An arginine projects from a loop of D-aminoacyl-tRNA deacylase, and both chains of an antibody Fv gather around it. This gammaproteobacterial enzyme is our target, and the site spans several loops and lysine-bearing helices. All structures and binding effects here are computed estimates, untested by experiment.

Target sequence: MIGLIQRVNHASVAVGDETIAKIGYGLLAFIAVEKHDTENEVDKLLKRMLGYRILTDKAGKMNWGLKDTRCELLLVPQFTLAAMHTQKKGLRPSFDKAALPEHGEQLFDYMYEQAVKAHAHVQKGKFGADMQVTLTNDGPATFVLQASPEEEDGRSVAARAKIKIKTKGRLRK

Starting Fv: VH: EVQLQESGPSLVKPSQTLSLTCSVTGVSIIVAQQNWIRKFPGNKFEYMGYIDDEEDIYYNPSLKSRISFTRDTSKNQFYLKLNSVTTEDTATYYCAIGNFAIWGAGTTVTVSS VL: DVVMTQSPVSLPVSLGDQASISCRSSQSLELKEGINLLHWFLQKPGQSPKLLIYKASNRQSGVPDRFSGSGSGTDFTFKISRVEAEDLGVYFCFQSASLPRTFGGGTKLEIK

Predicted starting complex, target first:
């Protein structure tokens, strides 16, 4: 299971002309369910997202996570994160790792149900909908988190586990 | 549907170790930060700390390393130990999760000889 | 530690009155502009605390709209527009902006 998380000043999801979810300061999380994911991978990924200390204090230090605050979480289903890059040099993405739609929806809904029990301010997108996602990335701060049955010990590809744009002058201001 | 229940002794002698259990139903403690809070006689609360996992624990410095938190995710329980108790540790002890939206009923512990 | 000072200590009211409770912190509770990590609880006799207001001004799910919160930085106010019998008890402010997290001394809302 893959989560691409962004620290945002605000984010929203619209379907057609209707805003269906909106958050202020917090995290926007794009979620891809993979073929062999279970509720265990949901729990592991959700724990990491809620506890990941990337919210800044007044001094600009990343000392706080969602668990430490009541800042907001927006969960958006995004199966395209499961795209295979590639032993093949084709320009067409492969989604062979993605869960089938029924399994993907079941685990996304389970993630939402657990999230609202663990954290007070959770909203979600609509699985399978054509969504327009609007956000202002704060920082920017963007991270890729993963939980899979093959990577139980928490080791992930460093570039995928943590993508952080670091310009010392920008991040420290 | 999410419920917390504290359990443990109601009476502990000075210099002994206080041990409390928080049992959680309705949500996995894997995903929820587990907090301990106590309320002294006279309506004074003290935040004791939290456990997120075995590597992410906060203890209130006022407890001067007398306190430890552990958990058992297979039982969906988390634990408090407070060493070398005195009469000043007499309080009602609460566990809480969900950014303090969900509390146990509390358990009153008296420290006396 | 961040010191939380509530006033008044006791607030006698008649049913249907407005009630107003002040909470002042020794340090700013602002995480970021517009975001204040100050929360309000009610504890009734023999019960655990109940969260009413979070982040200074947001009502917890299931809390009636007669409860409100306001303020920023170091000065915060909790209000009940029309006191009902079920609102009686002790109100606490609580900060989560600094560790250890700390509570105010409480305000007892009671009938005149």
């Amino acid at each position: 299971m893959i989560g691409l998380i962004q620290r945002v000043n605000h984010a929203s999801v619209a379907v057609g002309d209707e805003t269906i979810a909106k958050i202020g300061y917090g995290l926007l999380a794009f979620i891809a369910v993979e073929k062999h994911d279970t509720e265990n991978e949901v729990d592991k990924l959700l724990k990491r997202m809620l506890g990941y200390r990337i919210l800044t204090d007044k001094a600009g230090k990343m000392n706080w996570g969602l668990k430490d605050t009541r800042c907001e979480l927006l969960l958006v289903p995004q199966f395209t994160l499961a795209a295979m890059h590639t032993q093949k040099k084709g320009l067409r993405p492969s989604f062979d790792k993605a869960a089938l739609p029924e399994h993907g929806e079941q685990l996304f809904d389970y993630m939402y149900e657990q999230a609202v029990k663990a954290h007070a301010h959770v909203q979600k997108g609509k699985f399978g909908a054509d969504m327009q996602v609007t956000l202002t990335n704060d920082g920017p701060a963007t991270f890729v988190l993963q939980a899979s049955p093959e990577e139980e010990d928490g080791r992930s590809v460093a570039a995928r586990a943590k993508i952080k744009i670091k310009t010392k002058g920008r991040l420290r201001k | 549907e999410v419920q917390l229940q504290e359990s443990g002794p109601s009476l502990v002698k000075p210099s002994q170790t206080l041990s409390l259990t928080c049992s959680v139903t309705g949500v996995s403690i894997i995903v929820a930060q587990q907090n301990w809070i106590r309320k002294f006689p006279g309506n004074k609360f003290e935040y004791m700390g939290y456990i997120d996992d075995e590597e992410d624990i906060y203890y209130n410095p006022s407890l001067k390393s007398r306190i430890s938190f552990t958990r058992d995710t297979s039982k969906n329980q988390f634990y408090l130990k407070l060493n070398s108790v005195t009469t000043e540790d007499t309080a009602t002890y609460y566990c809480a999760i969900g950014n303090f939206a969900i509390w146990g009923a509390g358990t009153t512990v008296t420290v006396s000889s | 530690d961040v010191v939380m000072t509530q006033s008044p200590v006791s607030l006698p009211v008649s049913l249907g009155d407005q009630a107003s409770i002040s909470c002042r912190s020794s340090q700013s509770l602002e995480l970021k502009e517009g975001i204040n990590l100050l929360h309000w609880f009610l504890q009734k006799p023999g019960q655990s605390p109940k969260l009413l207001i979070y982040k200074a001004s947001n009502r917890q799910s299931g809390v009636p709209d007669r409860f409100s919160g306001s303020g920023s930085g170091t000065d915060f106010t909790f209000k009940i527009s029309r006191v009902e019998a079920e609102d009686l008890g002790v109100y606490f402010c609580f900060q989560s902006a600094s560790l250890p997290r700390t509570f105010g001394g409480g305000t007892k809302l009671e009938i005149k």

Numbering runs sequentially along each chain. Antibody residues are marked heavy-chain or light-chain, and unmarked residues belong to the target. Each mutant is built on the current lead, initially the starting Fv, and compared with it.

Light-chain Lys32, in CDR-L1, hydrogen-bonds to Asn9, rests on Tyr25 and pairs with Asp138, while light-chain Ala97, in CDR-L3, grazes Trp64. What does K32W/A97F do to the strength of the complex? It is predicted to weaken it. The new rings lie against Tyr25 and Trp64, but the hydrogen bond and salt bridge disappear. Extra packing probably cannot repay those polar losses.

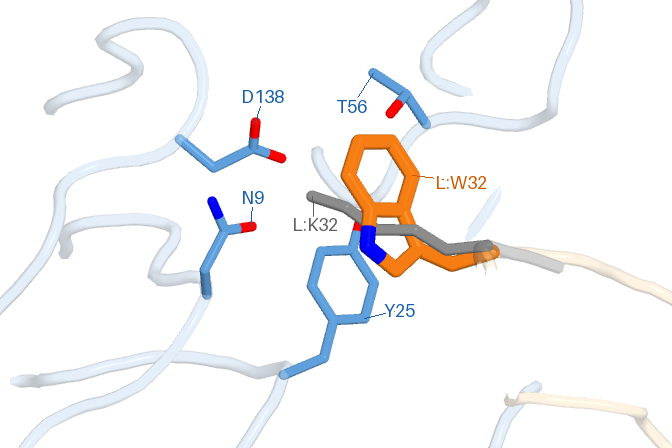
Light-chain K32W beside Asn9, Tyr25, Thr56 and Asp138, with the old side chain gray, the new one orange and target residues blue. These views use one predicted model apiece and draw its polar contacts as dashes; only those that persist from model to model count as bonds in the text.

Light-chain Leu31 touches Tyr25 and Trp64, next to that same lysine. Is light-chain L31F/K32R a help, a hindrance or neither? A help, by prediction, and it becomes the current lead. The phenylalanine extends its reach to Leu55, Thr56, Asp57 and Thr69, and its backbone bonds to that of Lys58. The arginine keeps the Asp138 salt bridge and trades the Asn9 bond for bonds to Tyr25 and Thr56. Broader packing with the charge preserved plausibly explains the gain.

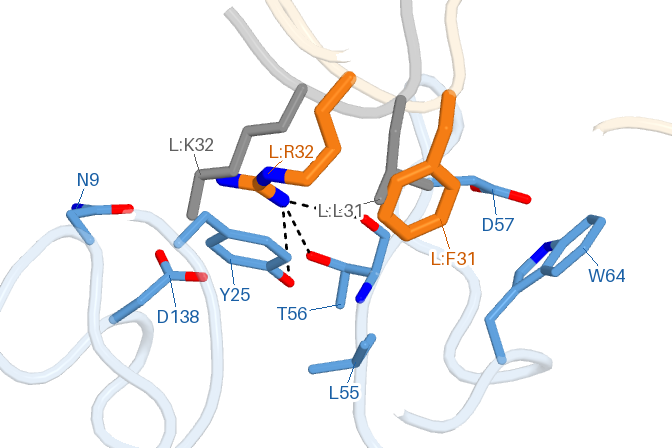
Light-chain L31F/K32R with Asn9, Tyr25, Leu55, Thr56, Asp57, Trp64 and Asp138.

In the same loop, light-chain Glu30 forms a salt bridge with Lys58, and light-chain Leu37 leans on Thr69. What's the verdict on E30Y/L37V? Unfavorable: weaker predicted binding. Tyrosine still touches Lys58 but cannot balance its charge, and the shorter valine leaves Thr69 and only brushes Asp68. Either loss could matter.

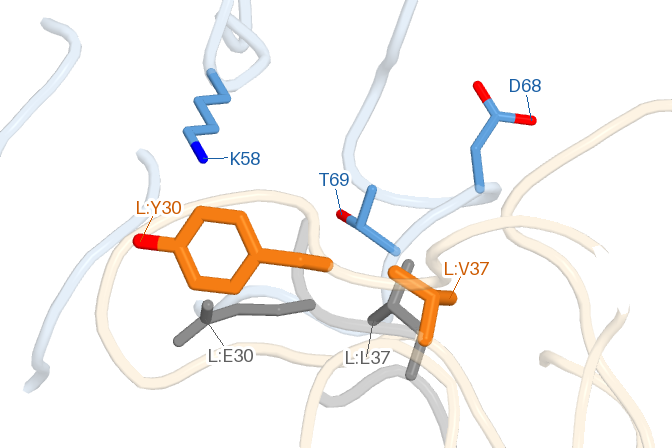
Light-chain E30Y/L37V with Lys58, Asp68 and Thr69.

Heavy-chain Val31, in CDR-H1, meets Asp43, Leu46 and Ala118, and heavy-chain Asp52, in CDR-H2, pairs with Lys67. In CDR-H3, heavy-chain Asn99 hydrogen-bonds to Arg70, His119 and the backbones of Lys67 and Ala120. Gain, loss or no change from V31I/D52F/N99Q? A predicted gain, and all three carry forward. Isoleucine adds Lys47 and Gln114, phenylalanine gives up the salt bridge to lie across Lys47, Gly51 and Lys67, and glutamine also reaches the Leu66 backbone. Lysine's long hydrocarbon stem can support a ring, so fuller packing may contribute, though no replacement can be credited alone.

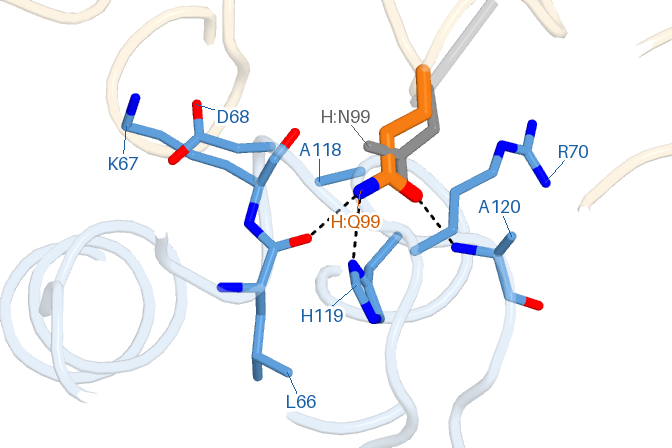
Heavy-chain N99Q among Leu66, Lys67, Asp68, Arg70, Ala118, His119 and Ala120.

Heavy-chain Gly26, in CDR-H1, bonds through its backbone to Lys117, and heavy-chain Tyr50, in CDR-H2, lightly contacts Arg53, Lys67 and Asp68. How does G26Q/Y50I affect the complex? The models say it weakens it. Glutamine keeps the backbone bond, but isoleucine finds no lasting partner, and heavy-chain Gln99 loses its bond to Lys67. The tyrosine may matter more than its light contacts suggest.

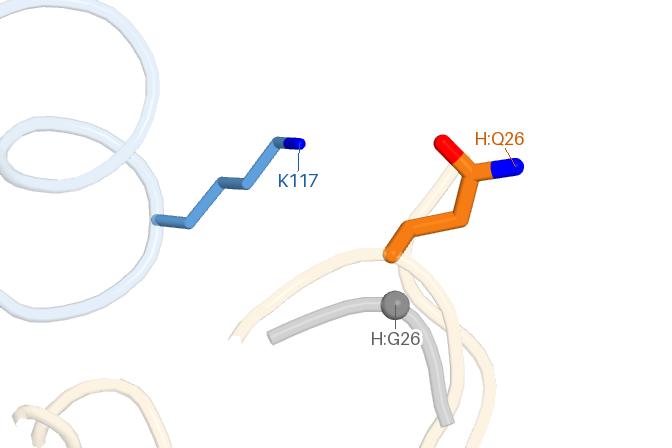
Heavy-chain G26Q beside Lys117.

Take that glycine again, along with light-chain Leu37 on Thr69. Do heavy-chain G26E and light-chain L37T help or hinder? Neither, really, as modeled, so the current lead stays. Glutamate keeps the backbone bond without forming a salt bridge, and threonine has no stable target contact. This tolerance suggests that E30Y and Y50I were the costlier halves of their pairs.

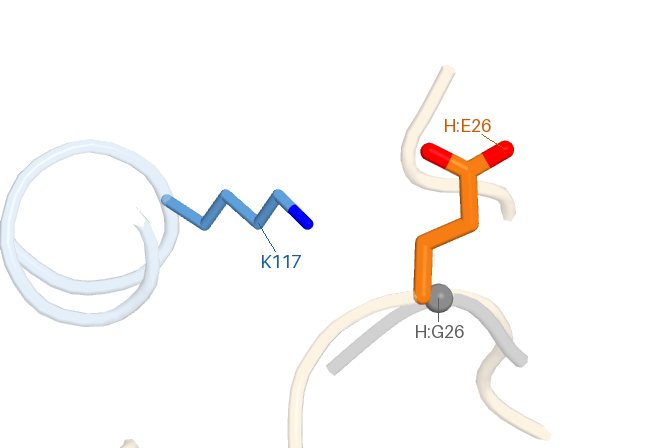
Heavy-chain G26E beside Lys117.

Light-chain Phe31 now nestles among Leu55, Thr56, Asp57, Trp64, Thr69 and Cys71. What's the verdict on light-chain F31K together with heavy-chain G26E, at the Lys117 contact? Unfavorable, with weaker binding expected. The glutamate's backbone adds a bond to Gln114, while the lysine keeps the Lys58 backbone bond but packs only against Trp64. Since G26E was tolerated before, losing the ring is the likely cause.

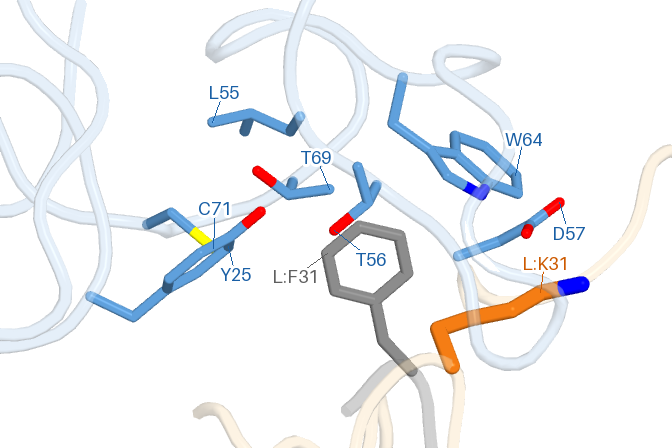
Light-chain F31K amid Tyr25, Leu55, Thr56, Asp57, Trp64, Thr69 and Cys71.

Beside that phenylalanine, light-chain Arg32 engages Tyr25, Thr56 and Asp138. Gain, loss or no change from light-chain F31K/R32V? A computed loss. Lysine touches only Trp64, now without the backbone bond, and valine only Tyr25. A slender, charged chain seems a poor substitute for the ring, and valine can supply neither hydrogen bonds nor charge.

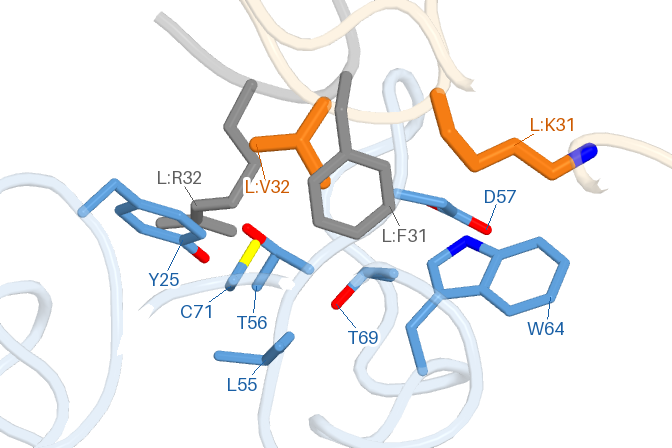
Light-chain F31K/R32V with Tyr25, Leu55, Thr56, Asp57, Trp64, Thr69 and Cys71.

In the CDR3 loops, heavy-chain Ala101 skims Arg70 and light-chain Ser98 skims Trp64. What do heavy-chain A101R and light-chain S98A do to binding? Nothing notable in the prediction, and neither is kept. Arginine bonds to the backbones of Val116, Lys117 and His119 and touches Ala120, while alanine makes no consistent contact. The contacts do not explain why these new bonds bring no gain.

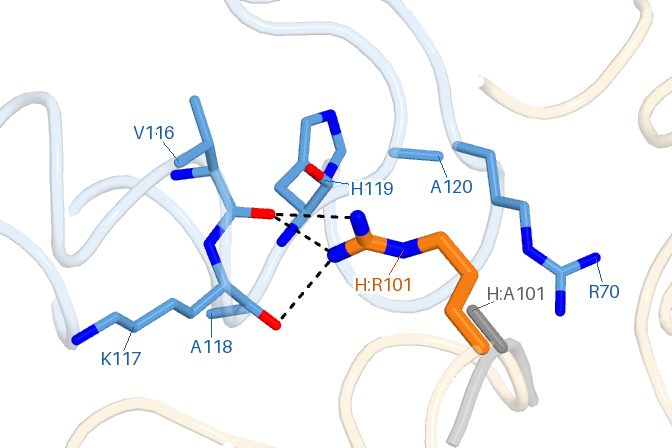
Heavy-chain A101R near Arg70, Val116, Lys117, Ala118, His119 and Ala120.

Also in CDR-H3, heavy-chain Gly98 lies just within reach of Arg70, Lys117 and Ala118, and heavy-chain Ile102 grazes Lys117. Is G98A/I102L a help, a hindrance or neither? Neither, the models say. Alanine settles against Ala118, leucine remains peripheral, and heavy-chain Gln99 loses its Lys67 bond. These small shifts may cancel.

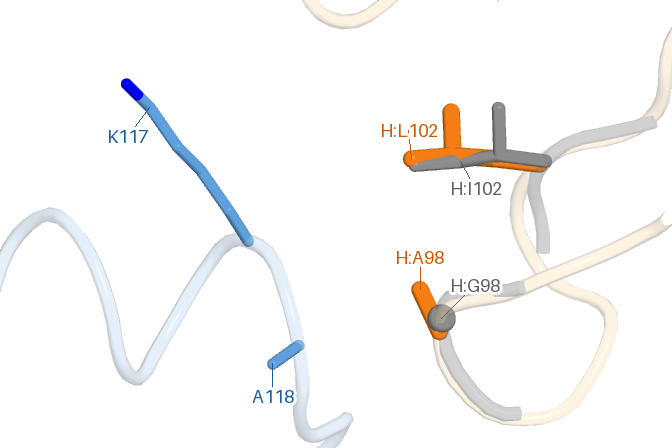
Heavy-chain G98A/I102L beside Lys117 and Ala118.

Heavy-chain Ile30, in CDR-H1, rests on Lys47, while light-chain Ser28, in CDR-L1, has no regular partner. What's the verdict on heavy-chain I30L with light-chain S28N? Indifferent: no real predicted change. Leucine adds Asp43 and Lys44, and asparagine stays unengaged. Exchanging similar hydrophobic side chains against this charged surface apparently achieves little.

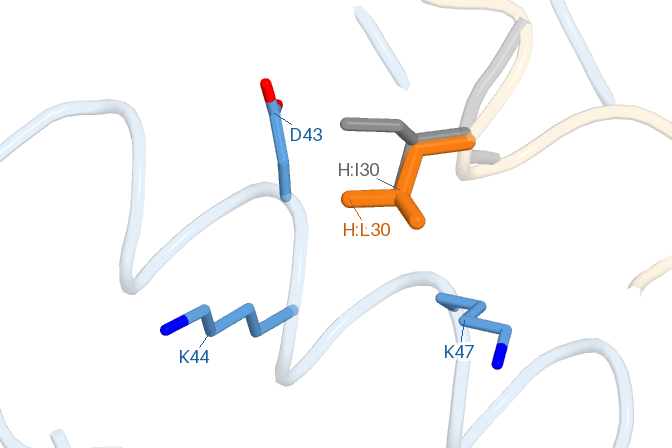
Heavy-chain I30L against Asp43, Lys44 and Lys47.

Return to heavy-chain Gly98, faintly touching Arg70, Lys117 and Ala118, and heavy-chain Ala101, near Arg70. Gain, loss or no change from G98R/A101T? A modeled gain, giving a new current lead. Arginine runs along Lys117, Ala118, His119 and Ala120 and bonds to the Val116 backbone, while threonine only brushes Arg70 and Ala120. Helix ends expose carbonyls that welcome positive charge, so the arginine may both cap this helix and fill space that alanine could not. It is not tested alone, however.

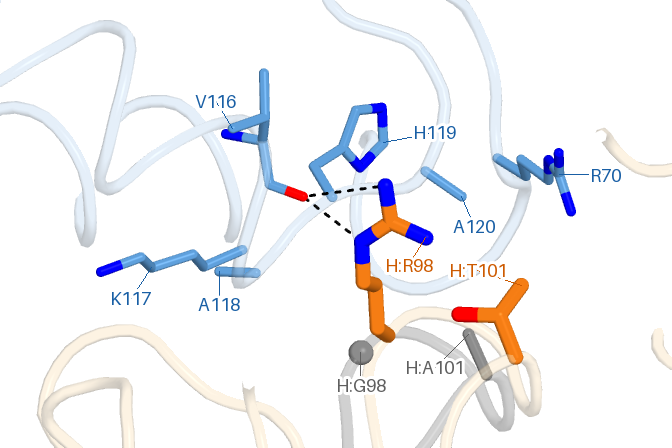
Heavy-chain G98R/A101T with Arg70, Val116, Lys117, Ala118, His119 and Ala120.

With that arginine on the helix end, heavy-chain Gln33, in CDR-H1, touches Lys67 and hydrogen-bonds to Asp68. What does heavy-chain Q33E/R98Y do to the complex? It is expected to weaken it. Glutamate pairs with Lys67 but sits close to the like-charged Asp68. Tyrosine retains only Lys117 and Ala118, losing the Val116 bond. Repulsion and the missing cap could both contribute.

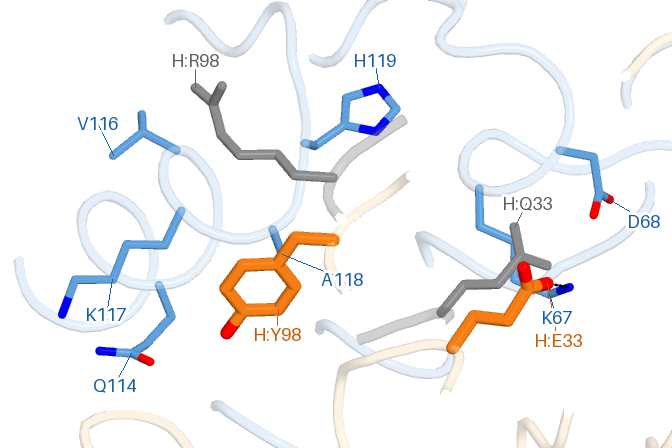
Heavy-chain Q33E/R98Y with Lys67, Asp68, Gln114, Val116, Lys117, Ala118 and His119.

Heavy-chain Tyr50 now hydrogen-bonds to Arg53, light-chain Glu30 pairs with Lys58, and light-chain Phe31 sits by Trp64. Does heavy-chain Y50T with light-chain E30K/F31Y help or hinder? It hinders greatly, by prediction. Threonine loses Arg53, and nearby heavy-chain Phe52 comes away from Lys47, Gly51 and Lys67. Lysine forfeits the salt bridge and scarcely meets Lys58. The new tyrosine still packs broadly and bonds to the Thr56 backbone, but loses the Lys58 backbone bond. Damage on both chains probably adds up.

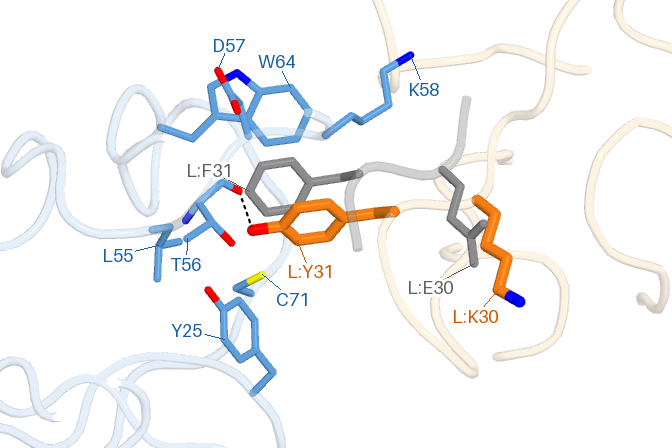
Light-chain E30K/F31Y with Tyr25, Leu55, Thr56, Asp57, Lys58, Trp64 and Cys71.

The best design overall combines heavy-chain V31I/D52F/G98R/N99Q/A101T with light-chain L31F/K32R. Its modeled interface is confident, and it is predicted to bind far better than the starting Fv.

Final Fv: VH: EVQLQESGPSLVKPSQTLSLTCSVTGVSIIIAQQNWIRKFPGNKFEYMGYIFDEEDIYYNPSLKSRISFTRDTSKNQFYLKLNSVTTEDTATYYCAIRQFTIWGAGTTVTVSS VL: DVVMTQSPVSLPVSLGDQASISCRSSQSLEFREGINLLHWFLQKPGQSPKLLIYKASNRQSGVPDRFSGSGSGTDFTFKISRVEAEDLGVYFCFQSASLPRTFGGGTKLEIK

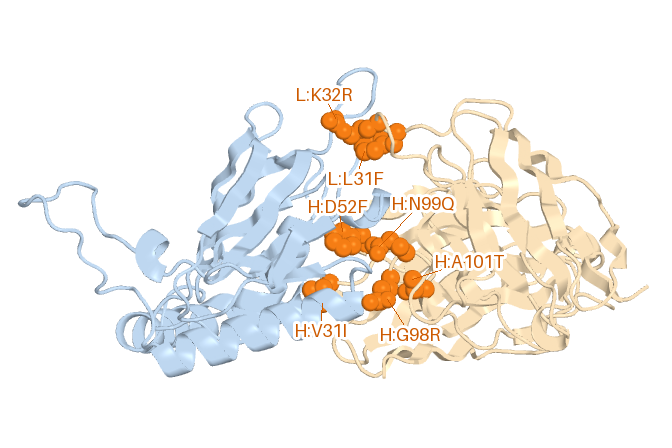
The final complex, with the target pale blue, the antibody pale orange and side chains that differ from the start as orange spheres.

So what does this target want? On the light-chain side, the predictions favor an acid at 30 for Lys58, phenylalanine at 31 beside Trp64, and arginine at 32 for Thr56 and Asp138. On the heavy-chain side, they favor isoleucine at 31 against the helices, neutral glutamine at 33 for Asp68, tyrosine at 50 for Arg53, and phenylalanine at 52 across Lys47 and Lys67. Heavy-chain Arg98 and Gln99 supply long hydrogen-bond donors for exposed target backbone, while light-chain Tyr54, Lys55 and Gln60 attend Arg70.

Since the replacements come in groups, these individual preferences are inferences. The predictions argue against removing the light-chain salt bridges to Lys58 and Asp138, stripping the rings from light-chain 31 or heavy-chain 50, and placing like charges beside Lys58 or Asp68.